# Reading a nanobody interface with a PilZ domain protein

The target was a bacterial PilZ domain-containing protein: MSLFGSKSAVEPDRRVGARRPANARGVVCAPGLETACLIVDLSDAGMKLRLDRGGALPREVVVVDVAAGVAYPATVVWQRGQEAGLRQTGAKSLRGLAPARLIPARDAWLRAGGR

The starting binder was a nanobody (VHH): QVQLQESGGGLVQPGGSLRLSCAASGFTFSSSSMYWVRQAPEKGLEWVSTIMSALGVTYYKDSVKGRFTVSRDNAKNTLYLQMNSLKPEDAAQYYCAKRKNDEGGSYNDEDDDIYRGQGTQVTVSS

Backbone model:
Amino acid sequence: MSLFGSKSAVEPDRRVGARRPANARGVVCAPGLETACLIVDLSDAGMKLRLDRGGALPREVVVVDVAAGVAYPATVVWQRGQEAGLRQTGAKSLRGLAPARLIPARDAWLRAGGR
Amino acid sequence: QVQLQESGGGLVQPGGSLRLSCAASGFTFSSSSMYWVRQAPEKGLEWVSTIMSALGVTYYKDSVKGRFTVSRDNAKNTLYLQMNSLKPEDAAQYYCAKRKNDEGGSYNDEDDDIYRGQGTQVTVSS
């Protein structure tokens, strides 16, 4: 049993240098938009992307993680050139039967080589 | 309030295995993505693995992919890291971690701080 002050005793670090949970290949999808990206940070609240092209994203998108076979419905919070920060509400599987609203994302996933 | 306690470290030979555990309390574990990080002497913290709260999606640093498996037991509020085929370069103090602010921080172009425990030492004899 830890002594007083030794429960989560480590002081918060301002930055973990390799905090990127994955450099995951992704696709950003919206009506009229299907573009490759890299998911460079991911948490329960959202994600940070690096886009292949710097065109403005619409407010609502779906981000596909190609290897994981999941879609993240998301809202763009900010964009600066080829980087974007998004709020997301949780992974939805693209394997098996997809709900009608996710069919465009599943098609994008398959085009990107998803299995 | 957030409490994380790592255990399961030890001394193993190259090629050996260890299973790390992390007991968590003071937050809703099942709704939180969790992380393993490590620190070797005279080095900064290095990310090792992530397990997301939704669907249990996992991510790994390339050098551990295929050798390490992160998992969670939400009923026991416990995070695990199964480490197989250990190499001398895996020797480090291992920590489980949770992001301090899951709302908006890293998505307002600033990284969040993390909570971590005291860690558990993994030593791989050469």

Residues are numbered sequentially along each chain, without an antibody numbering scheme. The site centred on the target's strand and loop residues from Asp41 to Lys48. Around them lay an arginine-rich loop, roughly Asp13 to Ala22, and strand residues including Asp65, Tyr72 and Trp78.

All structures were computed, so every effect on binding is a prediction rather than a measurement. Each variant was built on and compared with the baseline, the best design up to that point.

## 1. R99Q

The CDR3 replacement R99Q was expected to reduce affinity sharply. Arg99 had formed a salt bridge with target Asp41 and rested against target Ser43. The variant could not be placed reliably, but neutral glutamine cannot form that charge pair, a likely source of the penalty.

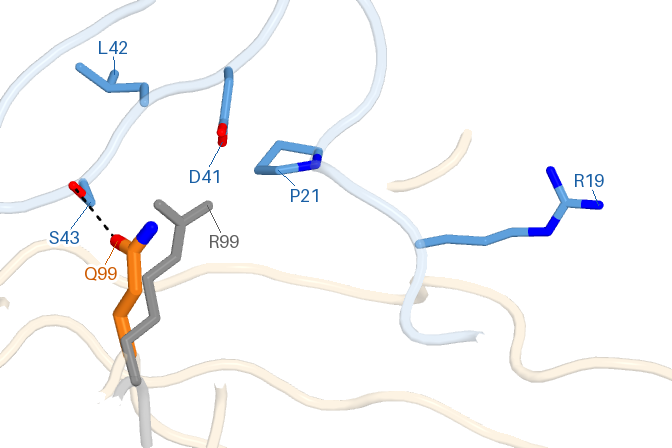
R99Q, with the old side chain in gray, the new one in orange, and target residues including Asp41 and Ser43 in blue. Here and below, any dashes link polar atoms that lie close in one sampled model; the text counts only contacts that most of the models share.

## 2. S53D

A large reduction in affinity was expected from S53D in CDR2. Ser53 had hydrogen-bonded to target Asp44. No dependable binding geometry emerged, plausibly because the replacement set one negative charge against another.

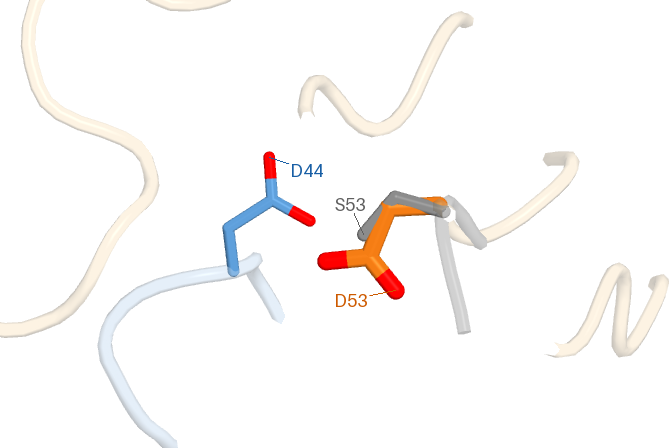
S53D overlaid on the baseline pose, beside target Asp44.

## 3. L55V

Also in CDR2, L55V was expected to reduce affinity. Leu55 had lain against target Ala91, Lys92 and Ser93. The shorter valine may have reached this loop less well, although its position was uncertain.

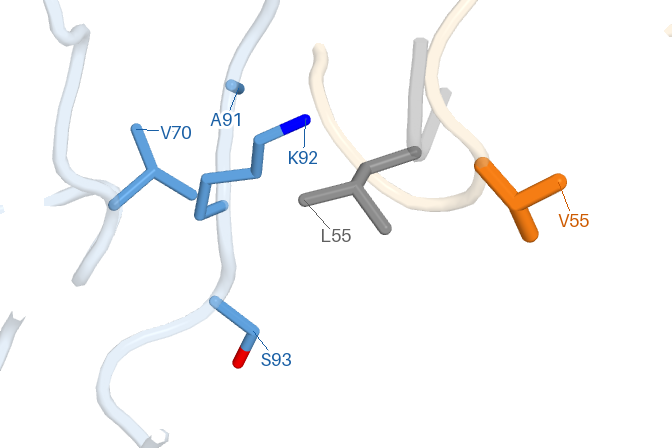
L55V with target Val70, Ala91, Lys92 and Ser93.

## 4. Y35F and D111Y

Together, Y35F in CDR1 and D111Y in CDR3 were expected to reduce affinity. Tyr35 had hydrogen-bonded to the backbone of target Leu42, and Asp111 had formed a salt bridge with target Arg15. The pair removed both the hydroxyl and the charge, and the unresolved complex did not show which mattered more.

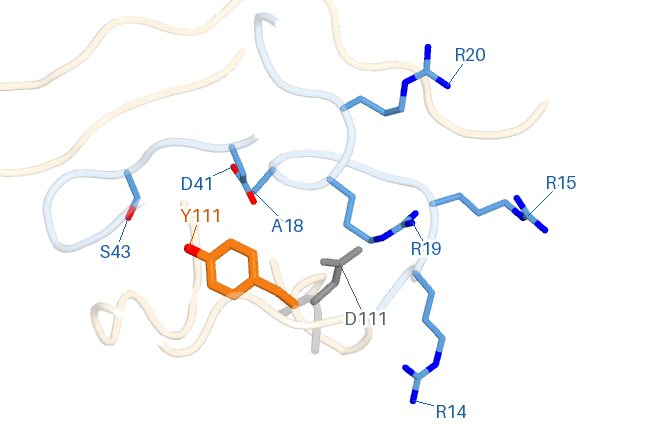
D111Y among target residues including Arg14, Arg15 and Arg19.

## 5. S33N

S33N, in CDR1, was expected to reduce affinity greatly. Ser33 had hydrogen-bonded to target Asp44 through both backbone and side chain. Asparagine is also polar, but its extra bulk may have spoiled this close fit; no trustworthy pose was available to check.

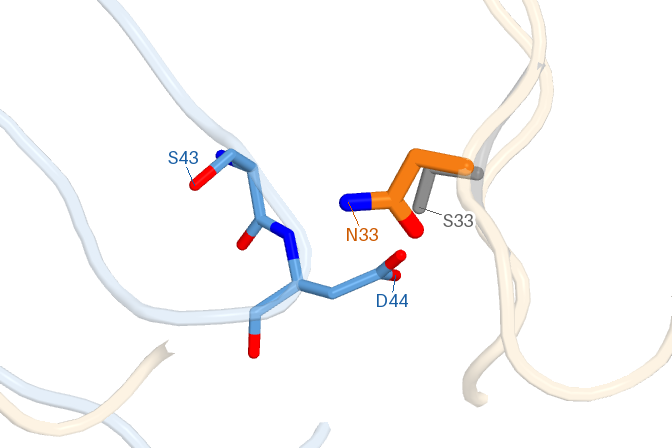
S33N superimposed on the baseline pose, with target Ser43 and Asp44.

## 6. T50W and I114F

Combining T50W in CDR2 with I114F in CDR3 was expected to reduce affinity severely. Thr50 had only grazed target Pro21, while Ile114 had sat against target Val16. Either aromatic ring might have crowded the interface, but the model settled on no clear arrangement.

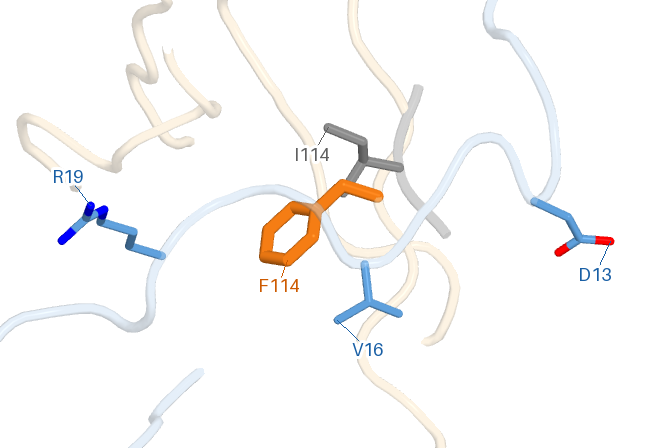
I114F with target Asp13, Val16 and Arg19.

## 7. D112K

The CDR3 charge reversal D112K left expected affinity about the same and was not kept. Asp112 had merely brushed target Asp13, Arg14 and Arg19, and lysine found no lasting partner. The binder shifted, and its Tyr107 lost contact with target Ser43. Charge at position 112 apparently mattered little.

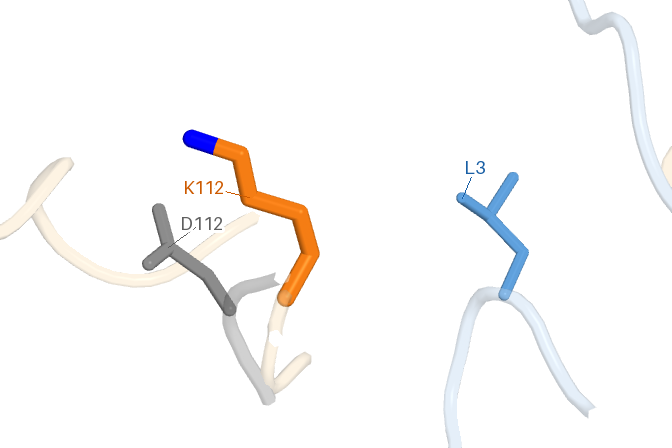
D112K with target Leu3, the earlier binder overlaid on the new pose.

## 8. S33N and D109W

Pairing S33N with D109W in CDR3 was expected to reduce affinity steeply. Asp109 had formed a salt bridge with target Lys48 while lying near the like charge of target Glu83. The variant had no reliable pose. Because S33N alone had already fared badly, the effect of tryptophan remained unknown.

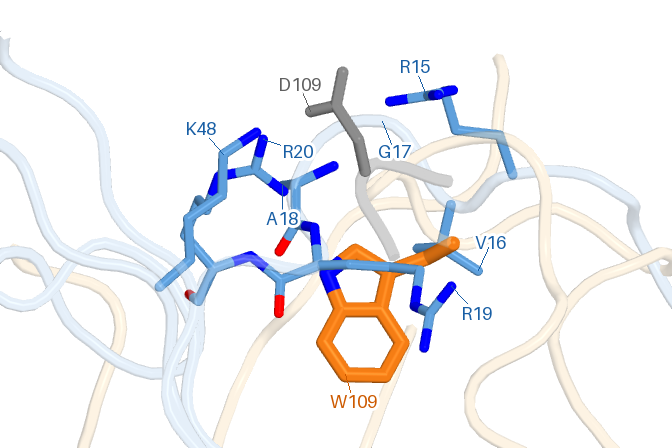
D109W laid onto the baseline pose, with target Lys48 and Arg15 through Arg20.

## 9. D111W

In CDR3, D111W was expected to enhance affinity, and it became the baseline. In place of aspartate's salt bridge to target Arg15, Trp111 lay against target Ala18 and Pro21 and hydrogen-bonded to target Asp41. Its backbone also bonded to that of Ala18.

The binder moved, gaining hydrogen bonds from its Gly104 to target Trp78 and Leu86, and from its Ser106 to target Lys48, while its Met52 and Tyr107 lost some packing. The benefit may therefore have come from repositioning as much as from the ring itself.

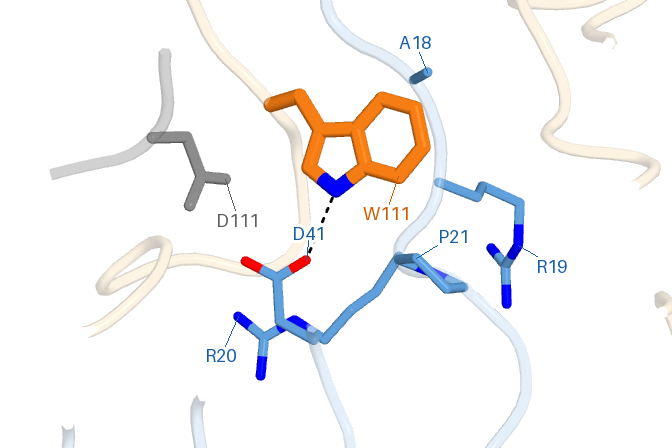
D111W with target Ala18, Pro21 and Asp41, the earlier binder overlaid on the new pose.

## 10. S33R

On this baseline, S33R was expected to reduce affinity sharply. Arginine might seem a natural partner for target Asp44, yet no convincing complex formed in the model. Taken with S33N, this suggested that serine's small size mattered more than complementary charge.

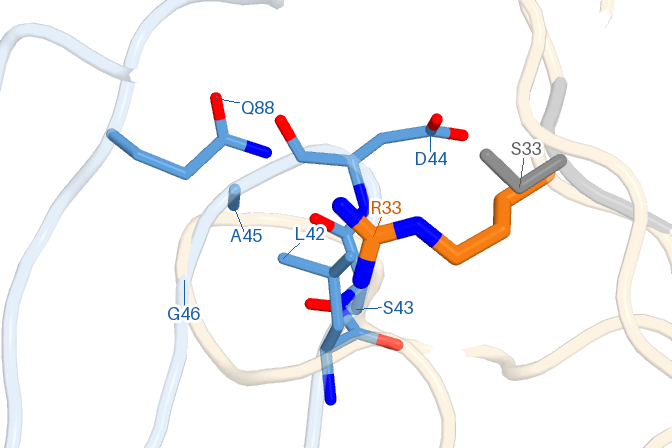
S33R placed on the baseline pose, with target Leu42 through Gly46 and Gln88.

## 11. V57W

Affinity was expected to be greatly reduced by V57W in CDR2. Val57 had made a hydrophobic contact with target Val70. Tryptophan was perhaps too large for that space, though its placement could not be established.

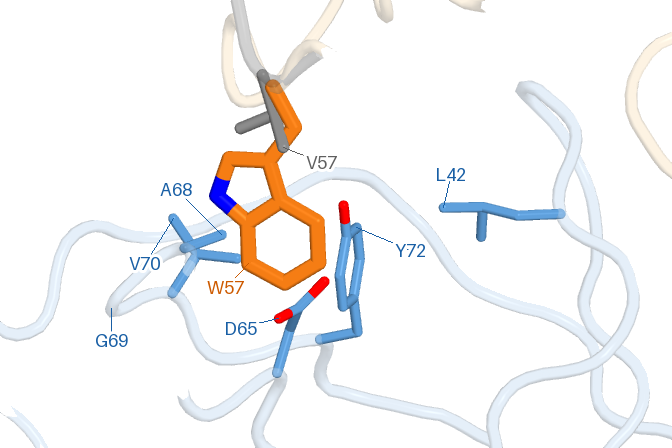
V57W overlaid on the baseline pose, with target residues including Asp65, Val70 and Tyr72.

## 12. G104F and D112I

The CDR3 replacements G104F and D112I were expected to enhance affinity, and both were carried forward. Gly104 had offered only backbone hydrogen bonds, to target Trp78 and Leu86. Phe104 kept the bond to Trp78 and packed across the target's Asp41 to Ser43 and Gly46 to Lys48. Whereas Asp112 had leaned on target Arg15, Ile112 met target Ala18 and Pro21 and bonded to Ala18 backbone to backbone.

The pose shifted, bringing binder Tyr35 and Trp47 new contacts with target Pro21 but breaking a salt bridge from binder Asp109 to target Arg20. Added nonpolar packing plausibly explained the gain, although neither replacement was tested alone.

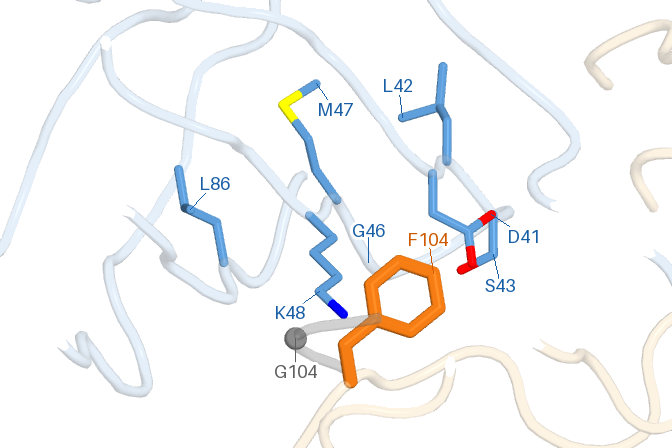
G104F with target residues including Leu42, Ser43, Met47 and Lys48.

## 13. S53R and Y59R

Introducing S53R and Y59R into CDR2 was expected to reduce affinity. Arg53 formed a salt bridge with target Asp44, and Arg59 another with target Asp65. However, Tyr59 had covered target Ala22, Ala24 and Leu42 and hydrogen-bonded to target Asp65 and Tyr72. The binder also shifted, and its Tyr35 lost hold of target Pro21 and Leu42. The new charge pairs apparently did not repay these losses.

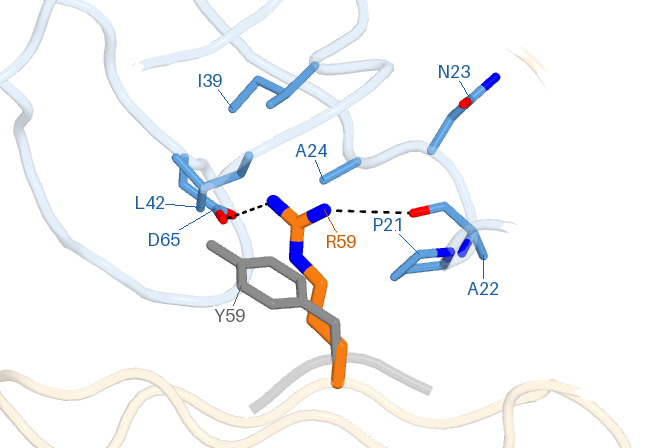
Y59R with target residues including Ala22, Ala24, Leu42 and Asp65.

## 14. R99L

R99L was expected to reduce affinity. Leucine gave up the salt bridge to target Asp41 and scarcely reached target Ser43, while binder Asp102 rearranged its hydrogen bonds nearby. As with glutamine, the result pointed to a need for positive charge at this CDR3 position.

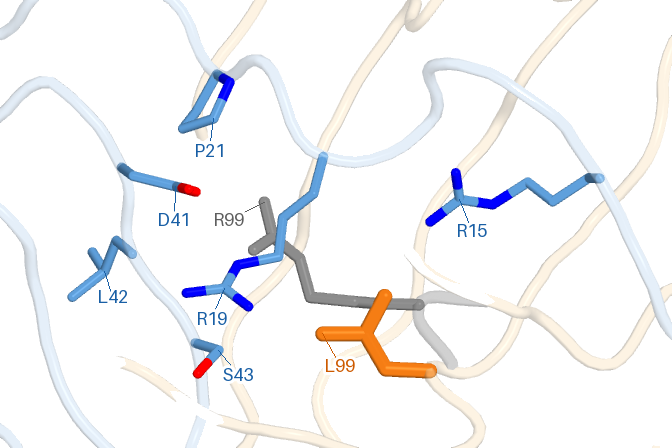
R99L with target residues including Asp41 and Ser43.

## 15. Y107P

Little change in affinity was expected from Y107P in CDR3, and the baseline stood. Tyr107 had only skimmed target Trp78, whereas proline nestled against target Trp78 and Arg80. Binder Asn108 gained a hydrogen bond to Arg80, but binder Gly105 lost one to Trp78. These and other exchanges seemed to cancel.

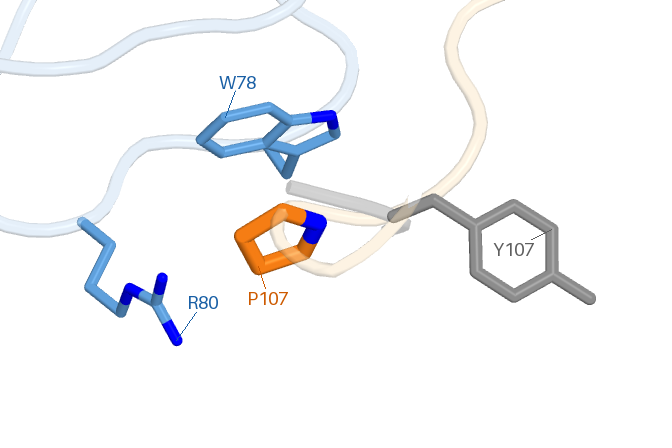
Y107P beside target Trp78 and Arg80.

## 16. E103D and G105F

With E103D and G105F in CDR3, expected affinity was essentially unchanged, and neither was retained. Glu103 had lightly touched target Ala45 and Arg87, and the shorter aspartate made no stable contact. Phe105 traded glycine's backbone hydrogen bond to target Trp78 for packing against target Val77 and Arg87. Hydrogen bonds lost at binder Thr50 and Gln118 may have offset any benefit.

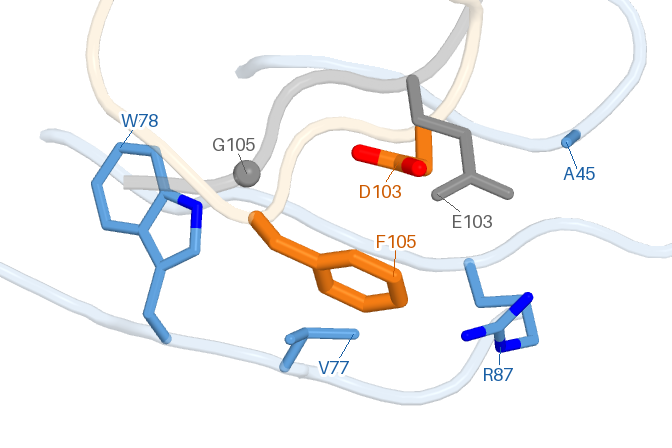
G105F and E103D with target Ala45, Val77, Trp78 and Arg87.

## 17. N108D

N108D was expected to have no appreciable effect on affinity and was set aside. This CDR3 residue exchanged a glancing contact with target Arg80 for one with target Lys48. No salt bridge formed, which may explain why the added charge made so little difference.

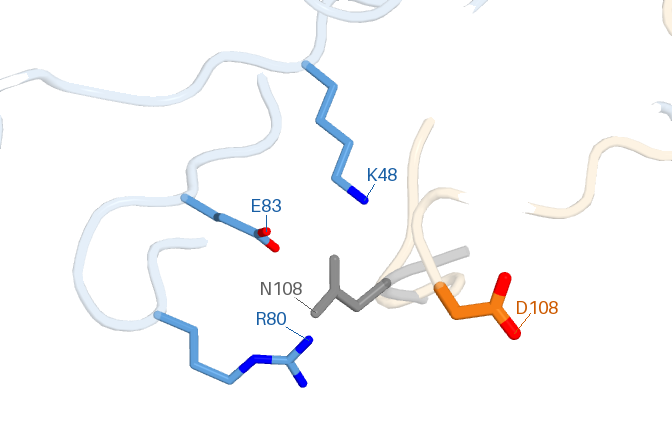
N108D with target Lys48, Arg80 and Glu83.

## 18. W111E

The CDR3 replacement W111E was expected to enhance affinity and was adopted. Trp111 had by then lain along target Gly17, Ala18 and Arg19. Glu111 instead rested against target Arg15, as did binder framework residue Leu45, while binder Gly105 lost its hydrogen bond to target Trp78.

An acidic side chain might suit this arginine-rich loop, but no salt bridge appeared, and tryptophan had earlier outperformed aspartate. The contacts did not fully explain the gain; side-chain length or the intervening replacements may have mattered.

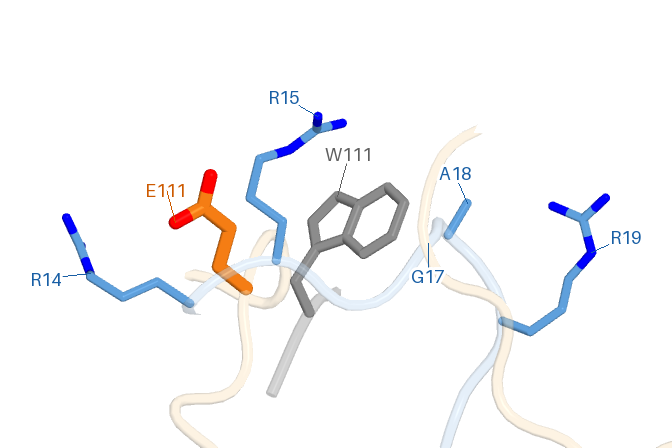
W111E with target Arg14, Arg15, Gly17, Ala18 and Arg19.

## The resulting design

The best design overall differed from the start by G104F, D111E and D112I: QVQLQESGGGLVQPGGSLRLSCAASGFTFSSSSMYWVRQAPEKGLEWVSTIMSALGVTYYKDSVKGRFTVSRDNAKNTLYLQMNSLKPEDAAQYYCAKRKNDEFGSYNDEEIDIYRGQGTQVTVSS

Together, these replacements were expected to enhance affinity greatly, although the modelled interface was only moderately certain.

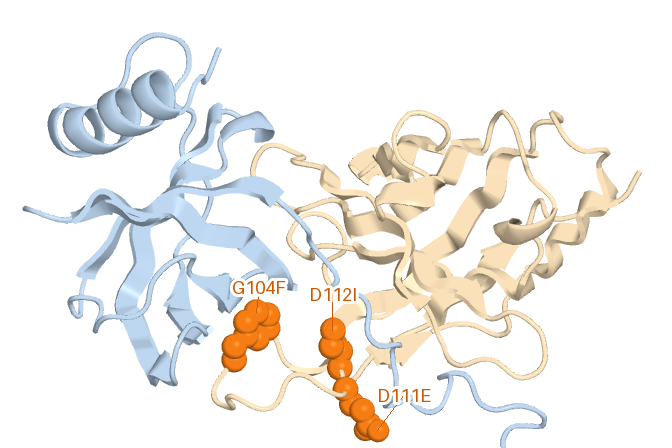
The whole final complex, with the target in pale blue, the binder in pale orange, and side chains that differ from the start as orange spheres.

## What this target wanted from a binder

The predictions favored a closely fitted polar core against the target's Asp41 to Asp44. On the binder, this meant small serines at positions 33 and 53 facing target Asp44, Arg99 paired with target Asp41, and probably Tyr35 bonded to the backbone of target Leu42.

Around that core, they favored packing by the binder's Leu55, compact Val57 and aromatic Tyr59, with framework Trp47 against the target's Arg20 to Ala22. In CDR3, hydrophobic Phe104 and Ile112 were favored as a pair, and alongside them Glu111 was preferred to tryptophan. Binder positions 103, 105, 107 and 108 tolerated the replacements tried without benefiting.

The predictions argued against enlarging binder residues 33 or 57, shortening Leu55, neutralizing Arg99, or placing an acid at position 53. They also disfavored new salt bridges gained at the cost of established packing and hydrogen bonds.